# Fitting a nanobody to translation initiation factor 5A

Our target was translation initiation factor 5A from the TACK group of archaea: MSKPVDLGSVKEGSYIIIDDEPCRVVNREHFKPGKHGAAKIRLVAISIFTGSKKSIVAGVDSRVEVPMIDKRSGQIISTTQASVQVMDLQTFVVFETPTPPESEVGGPLSPGAEVEYWSVMGRNKIMRIKGGT

Our starting binder was this nanobody: QVQLVESGGGLVQAGGSLRLSCAASGYIGGIDFMGWFRQAPGKEREGVAAMHNNEDFKLYADSVKGRFTISRDKGKNTVYLQMDSLKPEDTATYYCAALSPPGRPIFEYQWGQGTQVTVSS

A model of the two together, with the target as the first chain:
């Protein structure tokens, strides 16, 4: 899910959709091409899911899409060497995802661990291990 | 293929209690979680409670915490849902569920036929 905004309102550290990929903005610059050009923004962002760098150059008033990010709590219910299963703590929906690098989530994932994960445009990513509750 | 059979549903007045049972039979190897879902008319099915077969942790929906208790009978493949302090909003068809083993390409619960719980005001 997403919503349209003007490119000029998208700040560093916020999120934008580029080529159907939700990304975190890491840099943006205003510039004015030539004496008569309308103001433009050069924006660089990193995919939430793949880590790929994306960029866009467009006018300040250009309509772009920002993603709806659903920050959720889940619990690890099982693990293999290659993957983990996560159960959402509210809906009980389960998904499986490749085991994230420990550095990305703050440690090893084991059954019973509580995590924050993000649901974005129908895709899920484990973001961090949460403190116990 | 696991088969799940629920029992214990019925009509009860608000503030009352019911105990649901779910017996699992057939192939049950690799089932790590069993639990309960419910569905009211016109609504999506929602999770109520689940527990791990081998490890001591349980999950409850916020709407039932403190009122419902999930448990199992060690040595049998039976889970129970003790429902206390029942409210009219608990009215729903309650389904027993078993989670498919990890590593399968599609993660889905296997479902029982459901048992009706009706809570009158």
């Amino acid at each position: 899910m997403s919503k349209p905004v003007d490119l000029g309102s998208v700040k560093e550290g916020s999120y934008i959709i580029i080529d159907d990929e939700p990304c975190r903005v890491v840099n943006r610059e205003h510039f004015k091409p030539g004496k008569h050009g309308a103001a433009k923004i050069r924006l660089v962002a990193i995919s939430i899911f793949t880590g790929s760098k994306k960029s866009i150059v467009a006018g300040v008033d250009s309509r772009v899409e920002v993603p709806m990010i659903d920050k959720r709590s889940g619990q690890i219910i099982s693990t293999t060497q290659a993957s983990v299963q996560v159960m959402d703590l509210q809906t009980f929906v389960v998904f499986e995802t490749p085991t994230p690098p420990e550095s990305e989530v703050g440690g090893p994932l084991s059954p019973g661990a509580e995590v924050e994960y993000w649901s974005v445009m129908g895709r899920n990513k484990i973001m961090r291990i949460k403190g116990g509750t | 293929q696991v088969q799940l059979v629920e029992s214990g549903g019925g009509l009860v007045q608000a503030g009352g209690s019911l105990r649901l049972s779910c017996a699992a039979s057939g192939y049950i190897g690799g089932i790590d979680f069993m639990g309960w879902f419910r569905q009211a008319p016109g609504k999506e099915r929602e999770g109520v409670a689940a527990m791990h077969n081998n490890e001591d942790f349980k999950l409850y929906a916020d709407s039932v915490k403190g009122r419902f208790t999930i448990s199992r009978d060690k040595g049998k493949n039976t889970v129970y849902l003790q429902m206390d302090s029942l409210k009219p909003e608990d009215t729903a068809t309650y389904y027993c569920a078993a989670l498919s083993p990890p590593g399968r390409p599609i993660f889905e619960y296997q479902w029982g036929q459901g048992t009706q719980v009706t809570v009158s005001s």

The site was a patch of target strands and loops. At the start, the nanobody's CDR2 lay against target Q75, M87, L89 and G112, its CDR1 against I77, and its CDR3 against S78 and Q85. Target F92 met binder F37, A50 and Y109.

All the structures and binding effects here were computed, not measured. Residues are numbered sequentially along each chain, without an antibody numbering scheme. Each step was compared with the best design so far, the working design.

## 1. Position 107

With a swap of F to W at position 107, in CDR3, the nanobody was predicted to bind about as strongly as before. The phenylalanine had rested on target Q85, and the larger tryptophan also reached V94. That extra reach brought no clear benefit, so we kept the starting design.

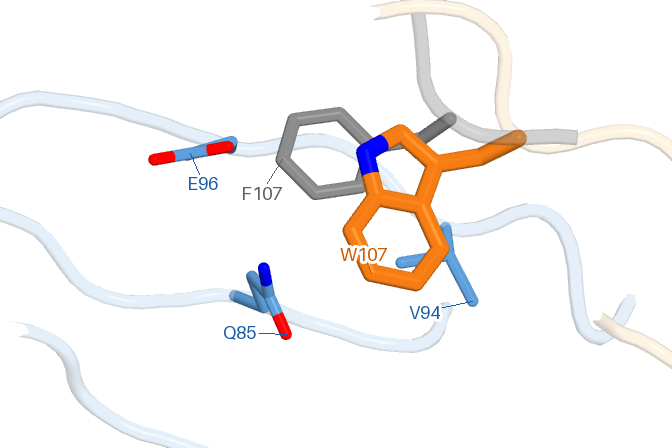
F to W at position 107 beside target Q85, V94 and E96, with the old side chain gray, the new one orange and target residues blue. In every panel, a dashed line is a polar contact in that particular model; some don't hold up in repeat predictions, and the text doesn't count them.

## 2. Position 109

Next came Y to F at position 109, also in CDR3, and predicted binding held. The tyrosine had hydrogen-bonded to the backbone of target F92, which a phenylalanine side chain cannot do. The variant could not be placed reliably, so its contacts offered no explanation. The tyrosine stayed.

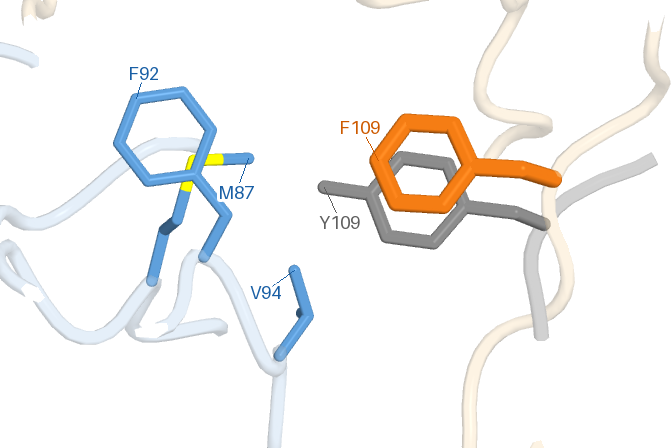
Y to F at position 109, near target M87, F92 and V94.

## 3. Position 109 again

Owing to a swap of Y to W at position 109, the modelled complex strengthened greatly. Tryptophan retained a hydrogen bond to the target's F92 backbone and added packing against M87 and F92. Its broad ring probably suited this spot because it could donate a hydrogen bond while covering hydrophobic surface. This became the working design.

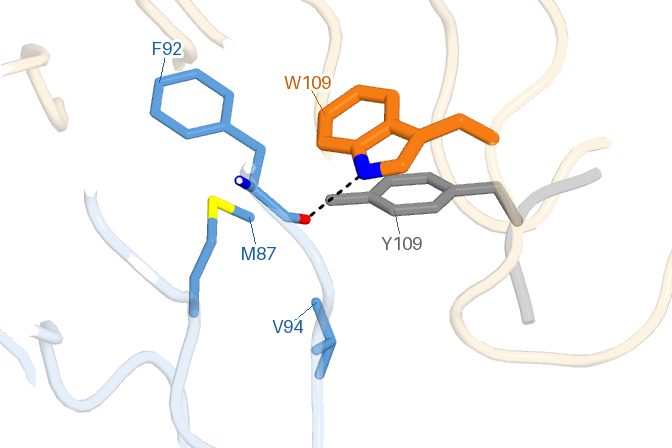
Y to W at position 109, with target M87, F92 and V94.

## 4. Positions 50, 57, 99 and 107

Combining A to S at position 50, F to L at 57, L to Q at 99 and F to H at 107 was expected to weaken binding sharply. In CDR2, A50 had touched target F92, while F57 covered I77, P111 and G112. In CDR3, L99 and F107 had both met target V94, with F107 also on Q85.

No dependable pose emerged. Putting polar groups against hydrophobic surface may have been costly, but we could not single out a swap, and none was kept.

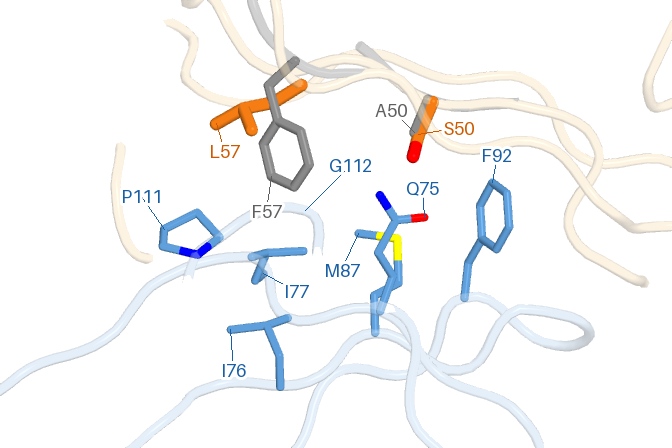
F to L at position 57 and A to S at 50, laid onto the earlier design's pose near target I77, M87, F92 and P111.

## 5. Positions 57, 100, 101 and 107

The variant with F to L at position 57, S to F at 100, P to R at 101 and F to W at 107 behaved, in prediction, as an improved binder. L57 held on to target I77 and P111 but gave up G112. Position 100 made no lasting contact before or after, R101 newly grazed Q85, and W107 covered Q85 and V94 as the phenylalanine had.

Elsewhere, binder F33 gained target M87 and the backbone of binder K58 hydrogen-bonded to Q75, while binder L99 loosened from V94. The gain belonged to the set as a whole, and all four swaps entered the working design.

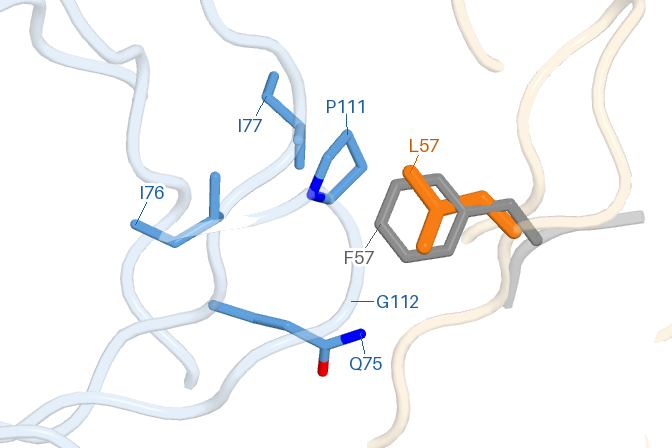
F to L at position 57, beside target Q75, I77, P111 and G112.

## 6. Position 59

When we swapped L to I at position 59, in CDR2, the binder was predicted to hold on about as well. Leucine had touched target Q75, I77, M87 and L89. Isoleucine kept Q75 and M87 and exchanged the others for F92, apparently an even trade of hydrophobic contacts. We stayed with leucine.

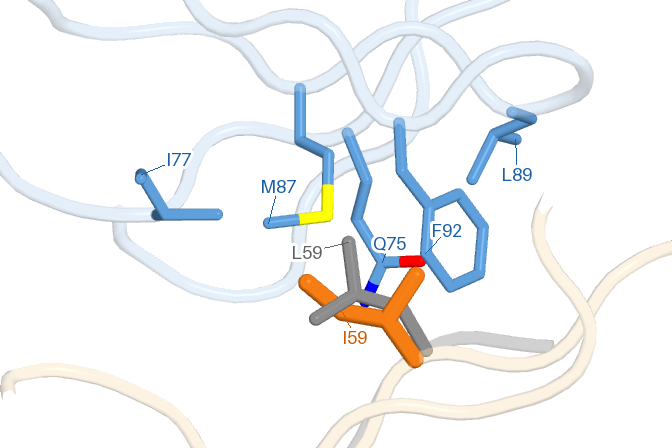
L to I at position 59, among target Q75, I77, M87, L89 and F92.

## 7. Position 50

Then came A to V at position 50, and computed binding worsened greatly. Alanine had sat against target F92, and valine reached M87 as well. But the backbone hydrogen bond between binder G47 and target Q90 disappeared, along with K58's bond to Q75 and L57's contact with P111. The added bulk seemed to unseat the neighbours, so alanine remained.

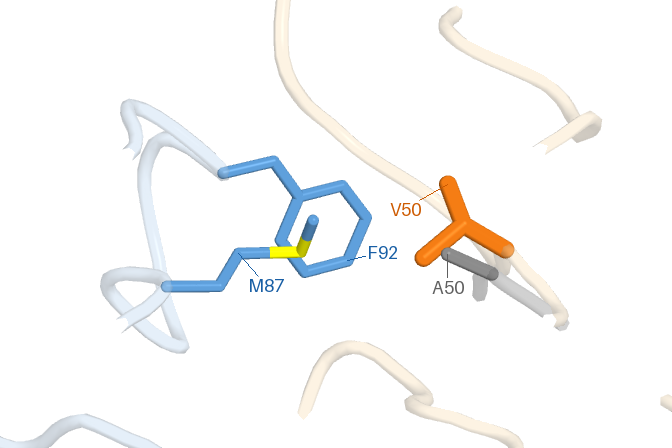
A to V at position 50, facing target M87 and F92.

## 8. Position 50 again

With A to I at position 50, the modelled complex weakened severely. Isoleucine likewise added target M87 to F92, while binder L59 gained F92 and W107 gained I77. Yet the bond from G47 to Q90 broke again, and L57 left both I77 and P111. There was apparently little room here for a branched side chain, and we discarded it.

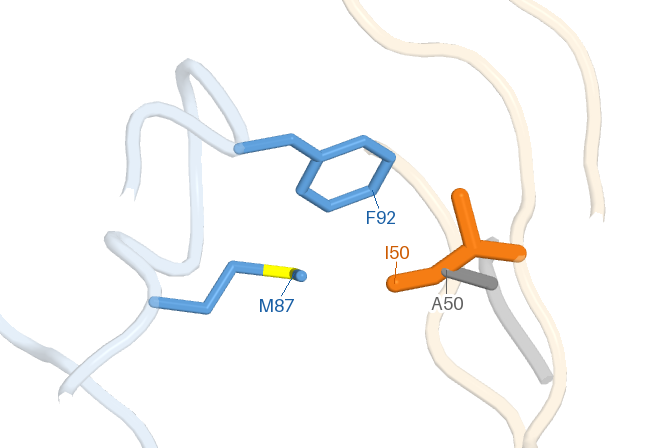
A to I at position 50, facing target M87 and F92.

## 9. Positions 32, 58, 101 and 107

Swapping D to L at position 32, K to I at 58, R to D at 101 and W to F at 107 was expected to weaken binding greatly. Position 32, in CDR1, had no stable contact either way. I58 merely brushed target Q75, without the earlier backbone hydrogen bond. D101 lost arginine's light touch on Q85, while F107 still covered Q85 and V94.

Binder L57 also lost target P111, and L59 lost L89. A disturbed CDR2 was a plausible cause, though no swap was isolated. We dropped the set.

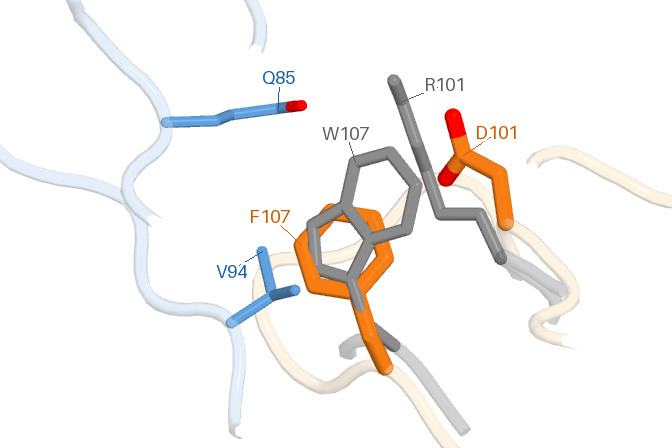
W to F at position 107 and R to D at 101, near target Q85 and V94.

## 10. Position 59

The variant with L to N at position 59 came out as a badly compromised binder in the prediction. Asparagine still touched target Q75 and M87, and even hydrogen-bonded to Q75, but it abandoned I77 and L89. Since isoleucine had been tolerated, hydrophobic character probably mattered more here than a new polar bond. Leucine stayed.

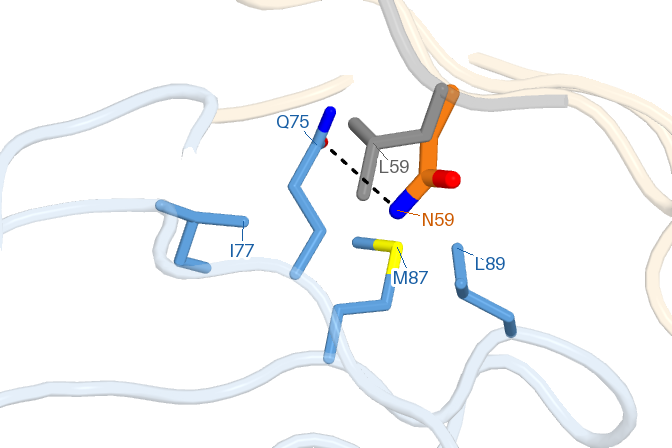
L to N at position 59, with target Q75, I77, M87 and L89.

## 11. Positions 57, 99, 101 and 104

Given L to E at position 57, L to M at 99, R to Q at 101 and R to T at 104, the nanobody was predicted to bind far less strongly. E57 traded packing on target I77 and P111 for hydrogen bonds to Q75 and the G112 backbone. M99 settled on V94, which leucine had only skimmed, and Q101 slipped away from Q85. T104, in CDR3, lost arginine's salt bridge to E96.

The new contacts apparently could not repay the combined losses, and the working design stood.

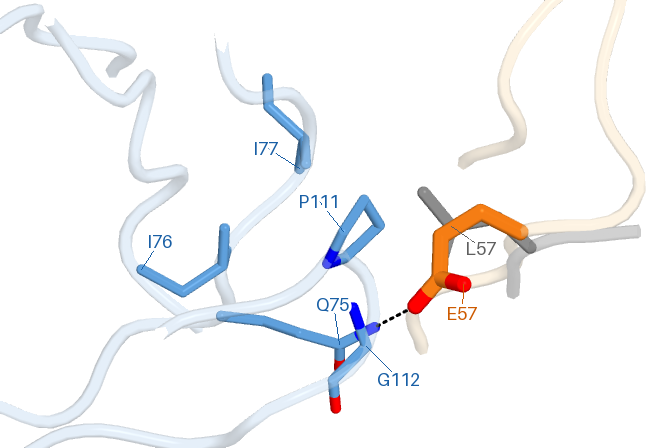
L to E at position 57, beside target Q75, I77, P111 and G112.

## 12. Positions 33, 57, 59 and 104

We then took F to M at position 33, L to A at 57, L to W at 59 and R to S at 104, and predicted binding fell steeply. Binder F33, L57 and L59 had shared target I77, while R104 paired with E96. Reshaping that cluster and removing the charge could each have hurt, but without a trustworthy pose this remained conjecture. Nothing carried forward.

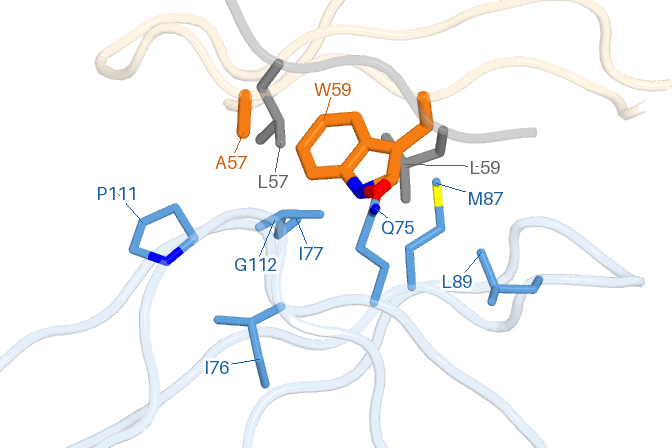
L to W at position 59 and L to A at 57, near target Q75, I77, M87, L89 and P111.

## 13. Position 57

Owing to a swap of L to I at position 57, the computed complex weakened. Leucine had packed against target I77 and P111, whereas isoleucine made only glancing contact with them and with Q75. Branching closer to the backbone probably left it less able to reach that surface than leucine or phenylalanine. We retained leucine.

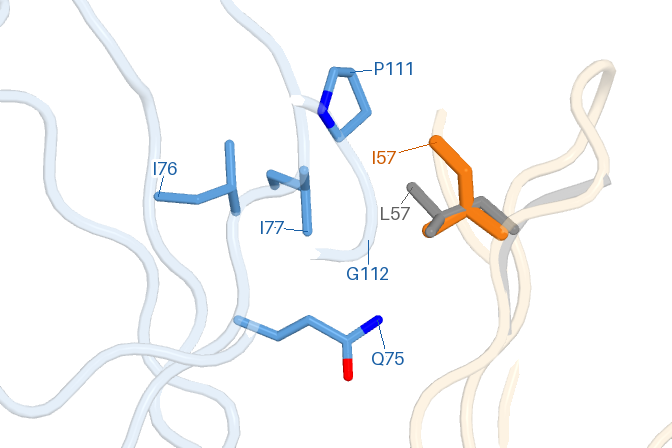
L to I at position 57, beside target Q75, I77, P111 and G112.

## 14. Position 33

A swap of F to N at position 33, in CDR1, was expected to weaken binding substantially. The ring had covered target I77 and M87, but asparagine scarcely reached I77 and Q85. The pose shifted, bringing binder H52 onto I77 and M87, and A50 onto M87. Binder G47 and K58 lost their backbone hydrogen bonds, and L59 left Q75. The ring had probably helped seat the whole binder, and it stayed.

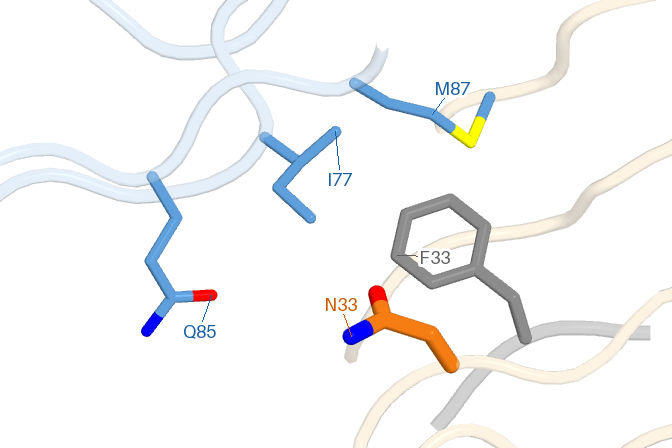
F to N at position 33, with target I77, Q85 and M87.

## 15. Positions 33, 57, 59 and 99

The variant with F to L at position 33, L to F at 57, L to D at 59 and L to I at 99 was modelled as a poorer binder. L33 kept target I77 but lost M87, while F57 spread onto Q75 and G112. D59 hydrogen-bonded to Q75 and kept M87 and L89, but left I77. I99 packed against V94.

Binder H52 gained packing and a hydrogen bond at target I77, and A50 reached M87. However, the G47 and K58 backbone bonds vanished, as did binder K65's salt bridge to target E114. Those losses may have outweighed the gains, and we set the group aside.

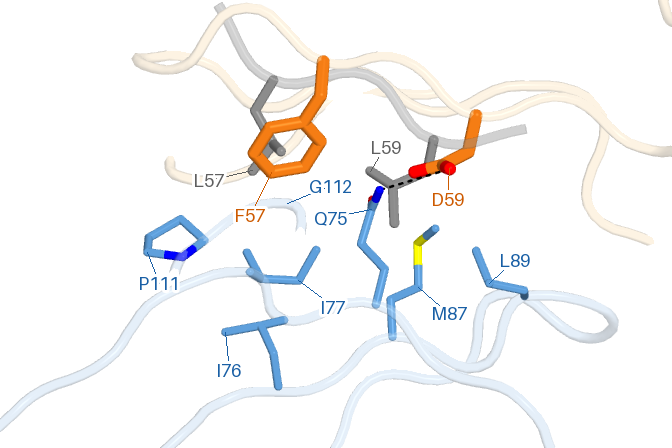
L to F at position 57 and L to D at 59, near target Q75, I77, M87, L89 and P111.

## What this target wants

The best design overall came from step 5, carrying L57, F100, R101, W107 and W109. It was predicted to bind far better than the start, with moderate confidence in its interface.

Its sequence was: QVQLVESGGGLVQAGGSLRLSCAASGYIGGIDFMGWFRQAPGKEREGVAAMHNNEDLKLYADSVKGRFTISRDKGKNTVYLQMDSLKPEDTATYYCAALFRPGRPIWEWQWGQGTQVTVSS

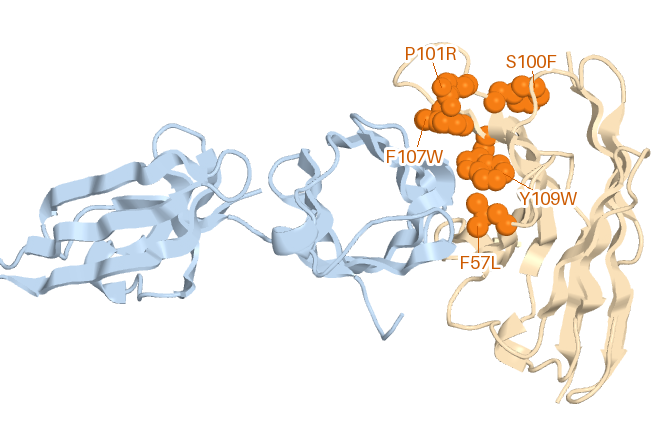
The whole final complex, with the target pale blue, the binder pale orange and side chains that differ from the start as orange spheres.

The predictions favored hydrophobic cover over target I77, M87 and F92. The clearest single gain was tryptophan at binder position 109, combining packing with a hydrogen bond to the F92 backbone. Around it, they favored phenylalanine at 33, a small alanine at 50, leucine at 57, and leucine or isoleucine at 59. Position 107 accepted either phenylalanine or tryptophan, and framework F37, never varied, also rested on target F92.

The favored design had backbone hydrogen bonds from binder G47 and K58 to target Q90 and Q75, and salt bridges from binder K65 and R104 to E114 and E96, although none was tested in isolation. Binder D62 remained close to the like charge of target E114.

The predictions argued against valine or isoleucine at binder position 50, isoleucine at 57, and asparagine at 33 or 59. Added contacts tended not to pay when they came at the cost of the existing hydrophobic packing or backbone hydrogen bonds.